Reading an Interface One Mutation at a Time: A Small Binder and an Endonuclease Domain

The target is an endonuclease domain-containing protein from an uncultured Selenomonas species; the sequence used here may be one domain of it. The binder is a minibinder of 82 residues.

Target sequence: MRHFRATPYAKARSKELRRDMTASERHLWYDYLSKHTPRFHRQRPIGPYVADFFCPDATLIIELDGDVHGGEAQIQHDDQRTHYLENYGFRIIRFRSKDIFKNFEGICAEIENAIGDPTIKGKRY

Starting design: QSFLDTFDEEEFLEAKRIAAELGVPFPPEFVEAGRRLKARQRRRAAGLDPDAADTPEERAELEDKYVEYLIFERMVKAVAAQ

Everything here, structures and outcomes alike, comes from computation: complexes are predicted and judged at their interface, and nothing is measured in a laboratory.

In the starting model, the binder's helix 3 does most of the work. At one end, E63 and D64 form salt bridges with the target's R39 and R44, and D64 also makes a backbone hydrogen bond to R44. Further along, V67, L70 and I71 cover H41, P56, I46 and F54. Beyond them, R74 reaches T59 and F90, while M75 and A78 meet an aromatic patch that includes Y84, Y88 and F90. Outside this helix, F3 rests against R39, H41 and P56, L22 touches M1 and F4, and V24 touches Y9.

Each candidate below changes the best design so far. A mutation is carried forward only if its candidate is predicted to do better; otherwise the best design stays as it is.

Does E73K compromise recognition of the target? E73 sits in helix 3 of the binder but makes no lasting contact with the target. The mutation swaps a negative charge for a positive one.
Prediction: Yes, recognition is severely compromised, and E73 stays. The model finds no reliable placement for the K73 candidate. Since E73 touches nothing on the target, the contacts do not explain the loss.

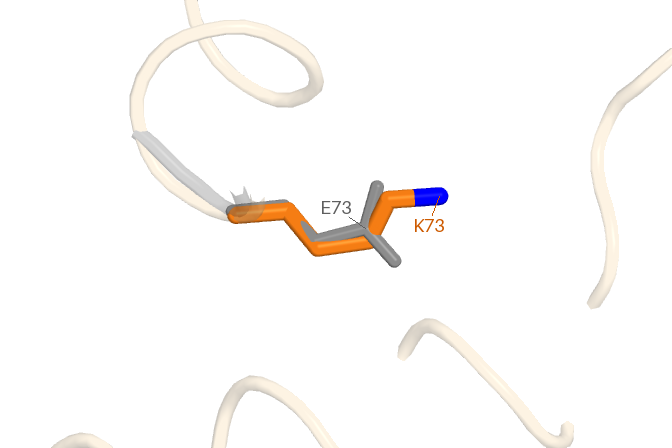
E73K, with the old side chain in gray and the new one in orange; target residues would be blue, but none is close enough to be drawn. Only one of the repeated predictions is pictured each time, with dashes for its possible hydrogen bonds; some don't hold up in repeat predictions, and the text doesn't count them.

Characterise the effect of M75F on binding to the target. M75, in helix 3, lies against the target's Y9, Y84, Y88 and F90. The mutation replaces a flexible hydrophobic side chain with a rigid aromatic one.
Prediction: Strongly unfavourable: binding suffers, and M75 is kept. No dependable pose remains, so F75 has no contacts to report. Both residues are hydrophobic, so the likelier problem is shape: a stiff ring may not fit where methionine can adapt.

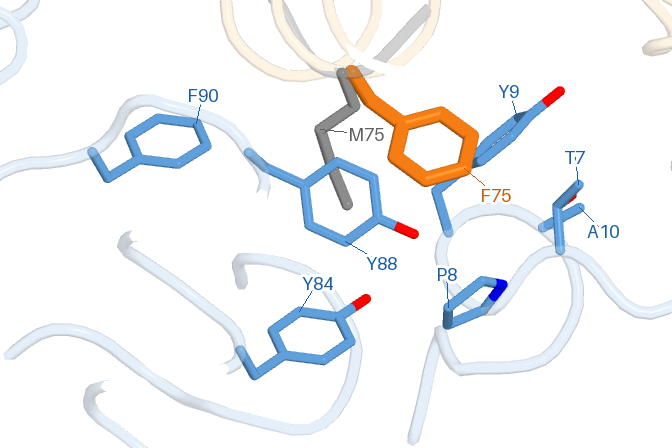
M75F laid onto the earlier pose, with target residues including Y9, Y84, Y88 and F90.

Is the V67Q variant predicted to be the better binder here? V67, in helix 3, packs against H41, R44 and F54 of the target. Glutamine is longer and polar.
Prediction: No, predicted far worse; V67 remains. The candidate loses its well-defined position on the target. A plausible reason is that a polar amide is a poor substitute for a compact hydrophobic group beside F54.

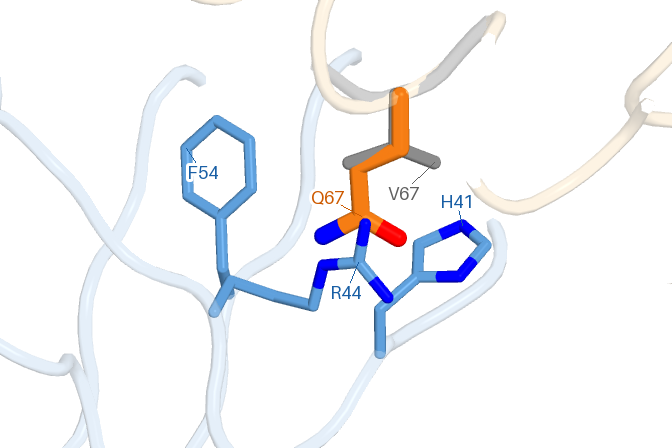
V67Q laid onto the earlier pose, with target residues H41, R44 and F54.

Does D64E improve binding, or is it a liability? D64, in helix 3, forms a salt bridge with the target's R44, and its backbone hydrogen-bonds to the same residue. Glutamate keeps the negative charge but is longer.
Prediction: It's a serious liability, and D64 stays. The model cannot place E64 with confidence. With the charge unchanged, the extra length is the likely culprit, which suggests that this position is sensitive to size as well as charge.

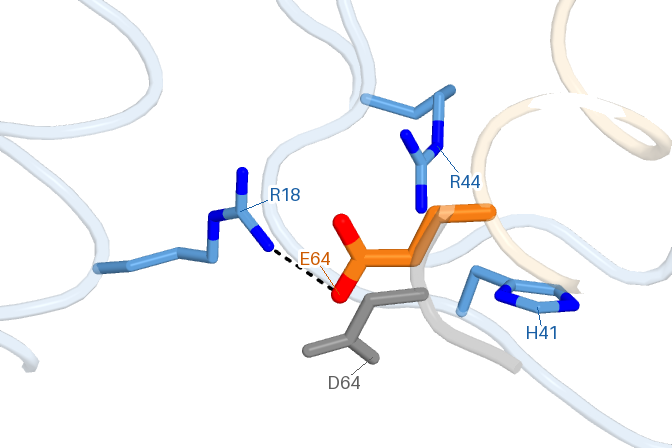
D64E, with target residues R18, H41 and R44.

Does D64K compromise recognition of the target? The position is the same, and so are the contacts at stake: D64's salt bridge and backbone hydrogen bond to R44. This time the charge is reversed.
Prediction: Yes, recognition is badly compromised, and D64 is retained. The binder no longer settles in a trustworthy pose. Lysine would probably repel R44, since both are positively charged.

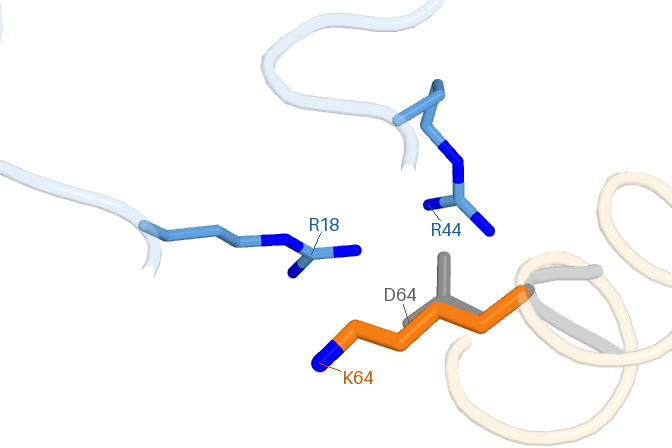
D64K laid onto the earlier pose, with target residues R18 and R44.

Characterise the effect of V67I on binding to the target. V67 packs against H41, R44 and F54. Isoleucine is also hydrophobic, and only slightly larger.
Prediction: Strongly unfavourable: binding suffers, and V67 stays. Here a pose survives, but it shifts. I67 still touches H41 and R44 but loses F54; elsewhere, E63 loses its contact with H41, and D64 its backbone hydrogen bond to R44. The added bulk may be what pushes the helix out of register. Taken with V67Q, this suggests that the position favors a side chain both hydrophobic and small.

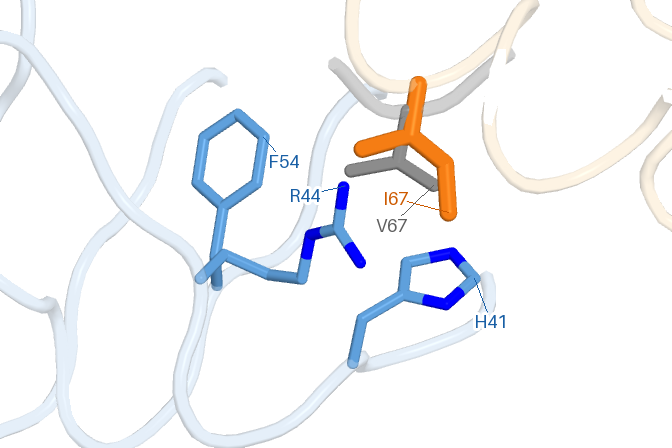
V67I, with target residues H41, R44 and F54.

Is the E68Q variant predicted to be the better binder here? E68, in helix 3, only grazes the target's R13 and R44. Glutamine is similar in size but carries no charge.
Prediction: No, predicted far worse; E68 is kept. No convincing placement is found for the candidate. Losing a negative charge near arginines may matter, although such light contacts make this a tentative explanation.

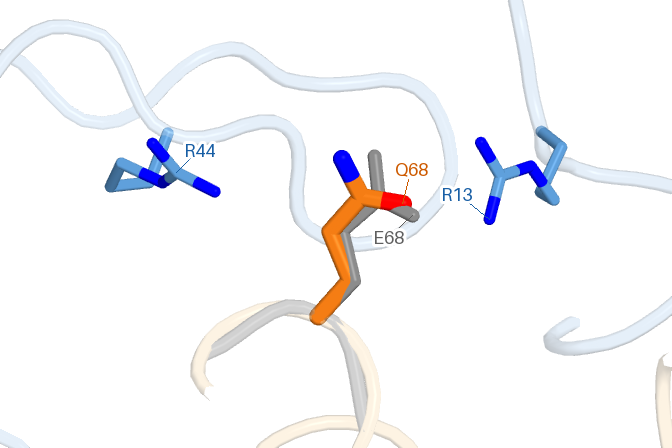
E68Q laid onto the earlier pose, with target residues R13 and R44.

Does R74N improve binding, or is it a liability? R74, in helix 3, hydrogen-bonds to the target's T59 and packs against T59 and F90. Asparagine is polar too, but shorter and uncharged.
Prediction: It's a serious liability, and R74 stays. The modelled complex loses its defined arrangement. Asparagine offers little hydrophobic surface to set against F90, which may contribute, but this single result cannot show which property of R74 matters.

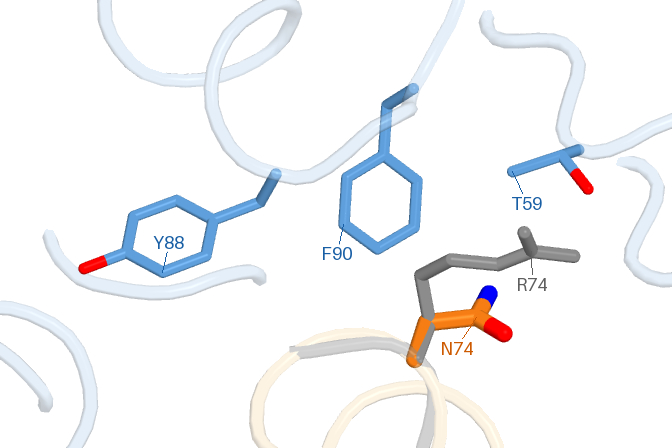
R74N laid onto the earlier pose, with target residues T59, Y88 and F90.

Does E63Y compromise recognition of the target? E63, in helix 3, forms a salt bridge with the target's R39 and packs against R39 and H41. Tyrosine is bulky, aromatic and uncharged.
Prediction: Yes, recognition is severely compromised, and E63 remains. Y63 has no reliable pose. The likely cost is the negative charge that pairs with R39, though the change in size could also play a part.

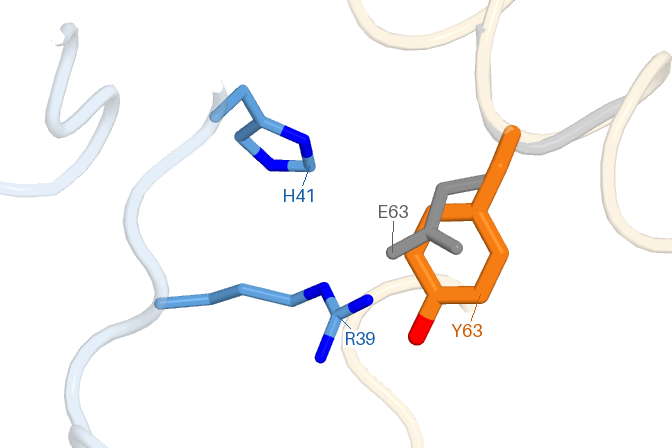
E63Y laid onto the earlier pose, with target residues R39 and H41.

Characterise the effect of V24Y on binding to the target. V24 lies in a loop of the binder and packs against the target's Y9. The mutation puts a much larger aromatic side chain there.
Prediction: Strongly unfavourable: binding suffers, and V24 is kept. The model gives no firm position for the candidate. Tyrosine may simply be too large for the space that valine fills.

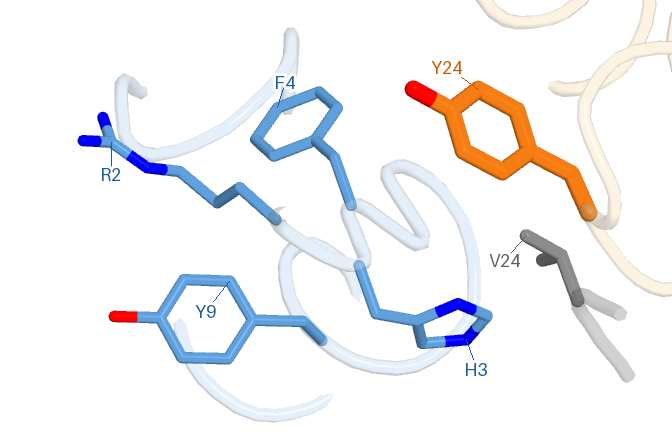
V24Y, with target residues R2, H3, F4 and Y9.

Is the A80D variant predicted to be the better binder here? A80 is near the end of helix 3 and has no lasting contact with the target. Aspartate adds size and a negative charge.
Prediction: No, predicted far worse; A80 stays. The candidate has no dependable pose. The contacts leave this unexplained, because A80 was not holding on to anything.

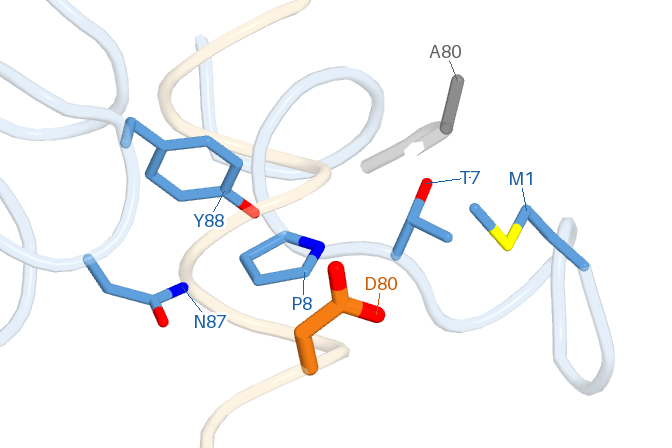
A80D laid onto the earlier pose, with target residues including M1, T7, P8, N87 and Y88.

Does I71L improve binding, or is it a liability? I71, in helix 3, packs against I46 and F54 of the target. Leucine has the same atoms and a similar hydrophobic character, but branches at a different point.
Prediction: It's a serious liability, and I71 is retained. The binder is no longer placed with confidence. Because size and polarity barely change, side-chain shape is the likely issue.

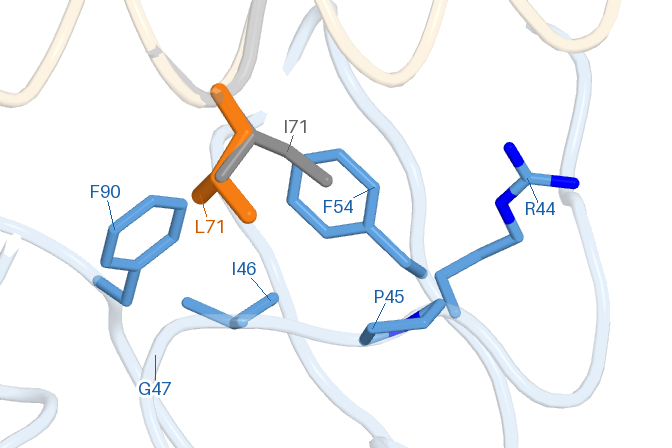
I71L laid onto the earlier pose, with target residues including I46, F54 and F90.

Does Q82L compromise recognition of the target? Q82 is the binder's last residue, in a loop, with no lasting contact to the target. Leucine replaces a polar side chain with a hydrophobic one.
Prediction: Yes, recognition is severely compromised, and Q82 stays. A credible pose is missing once more, and with no contact at this position to lose, the interface does not say why.

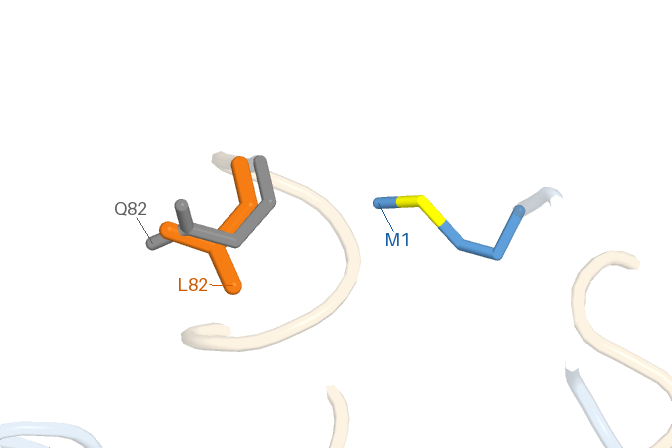
Q82L laid onto the earlier pose, with target residue M1.

Characterise the effect of E63Q on binding to the target. E63 pairs with R39 and packs against R39 and H41. Glutamine nearly matches its size but removes the charge.
Prediction: Strongly unfavourable: binding suffers, and E63 is kept. No stable placement emerges. As size hardly changes, this strengthens the inference from E63Y that the negative charge facing R39 is important.

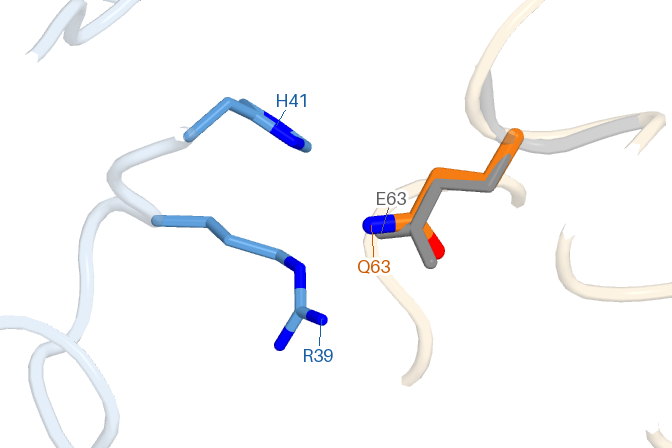
E63Q laid onto the earlier pose, with target residues R39 and H41.

Is the Q82N variant predicted to be the better binder here? This is the terminal loop residue again, still without lasting contact to the target. Asparagine remains polar and is one carbon shorter.
Prediction: Yes, predicted better. Q82N is carried forward. N82 itself touches nothing steadily, but elsewhere P27 now packs against the target's R5, while E29 and E68 form salt bridges with it. Those new charge pairs fit the improvement, but how a change at residue 82 would bring them about is not evident.

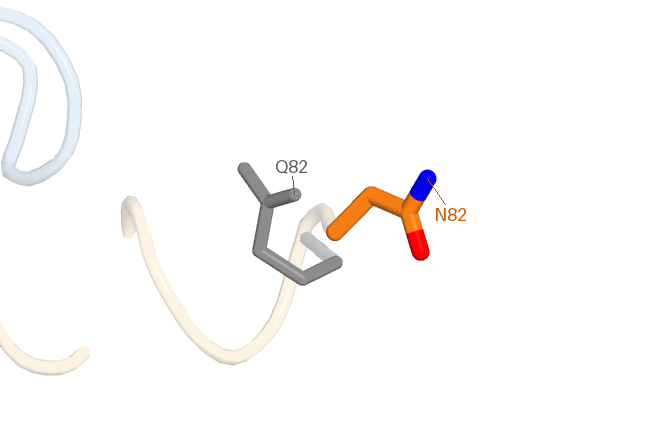
Q82N, with the old binder laid onto the new pose; no target residue is close enough to be drawn.

Does M75I improve binding, or is it a liability? In the best design so far, which now carries Q82N, M75 packs against F4, Y84, Y88 and F90. Isoleucine is hydrophobic, but shorter and branched.
Prediction: It's a serious liability, and M75 stays. The candidate has no reliable pose. Like M75F, it keeps the hydrophobic character and still fails, so methionine's long, flexible shape is probably what suits this aromatic patch.

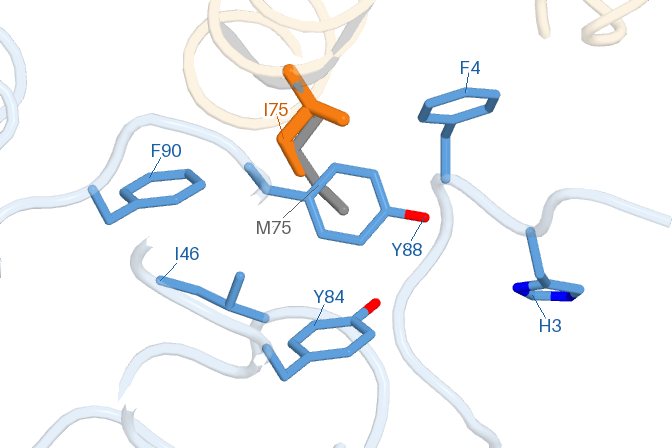
M75I laid onto the earlier pose, with target residues including F4, Y84, Y88 and F90.

Does R74T compromise recognition of the target? R74 now hydrogen-bonds to T59 and to the backbone of P56, and packs against T59 and F90. Threonine is much shorter, uncharged, and carries a methyl group.
Prediction: No, recognition improves. R74T joins Q82N in the best design so far. T74 packs against G89 and F90, and I71 gains contact with F90, while F72 loses its contact with R5. R74's hydrogen bonds are therefore dispensable in this setting. A small side chain with some hydrophobic surface may suit F90 better than asparagine does, although R74N was tried before Q82N was in place.

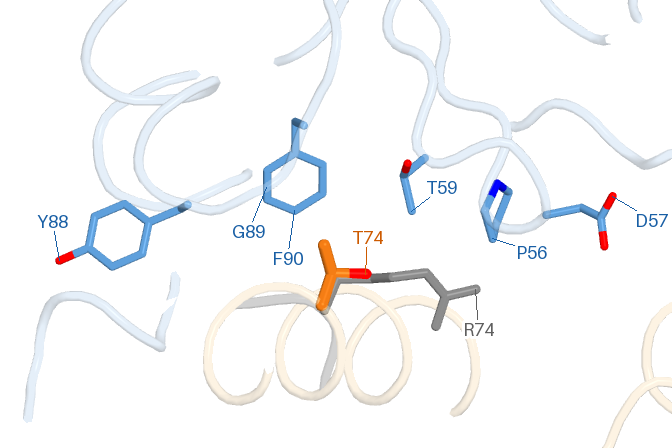
R74T, with target residues P56, D57, T59, Y88, G89 and F90.

The overall best design is therefore the starting sequence with Q82N and R74T, and it is predicted to be far better than the start, with a confident interface.

Final design: QSFLDTFDEEEFLEAKRIAAELGVPFPPEFVEAGRRLKARQRRRAAGLDPDAADTPEERAELEDKYVEYLIFETMVKAVAAN

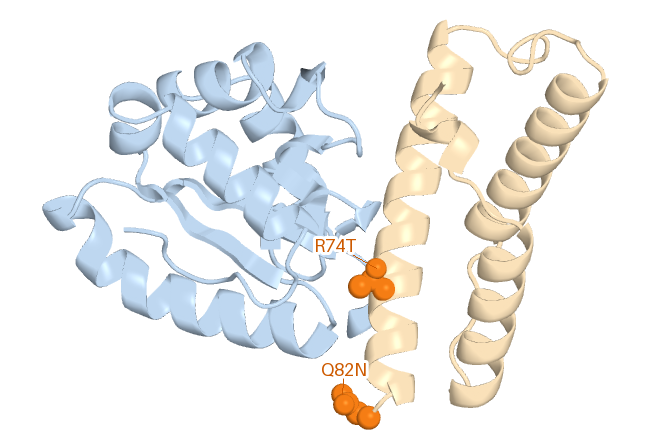
The whole final complex, with the target in pale blue, the binder in pale orange, and the side chains that differ from the start as orange spheres.

What does this target want from a binder? The predictions favor a helix that meets the arginines with acids and the hydrophobic surface with closely fitted side chains. At position 63, they favor a negative charge facing R39; neither glutamine nor tyrosine replaces it. At 64, they favor aspartate opposite R44, since both a longer acid and a base fail. At 68, glutamate is preferred over glutamine, and in the final model it pairs with R5, as does E29.

For the hydrophobic positions, the predictions favor valine at 67, beside H41, R44 and F54; isoleucine at 71, against I46, F54 and F90; and methionine at 75, against F4, Y88 and F90. Close hydrophobic relatives fail at all of them, so hydrophobic character alone is not enough. Valine is also preferred over tyrosine at 24. At 74, threonine against G89 and F90 is favored over arginine, while asparagine fails in the starting background.

What to avoid is uncharged or positive replacements for the acids facing the arginines, and extra bulk or polarity in the hydrophobic stretch. Positions without direct contact also deserve care: E73K, A80D and Q82L are all predicted to be damaging, while Q82N helps, and the contacts do not explain why.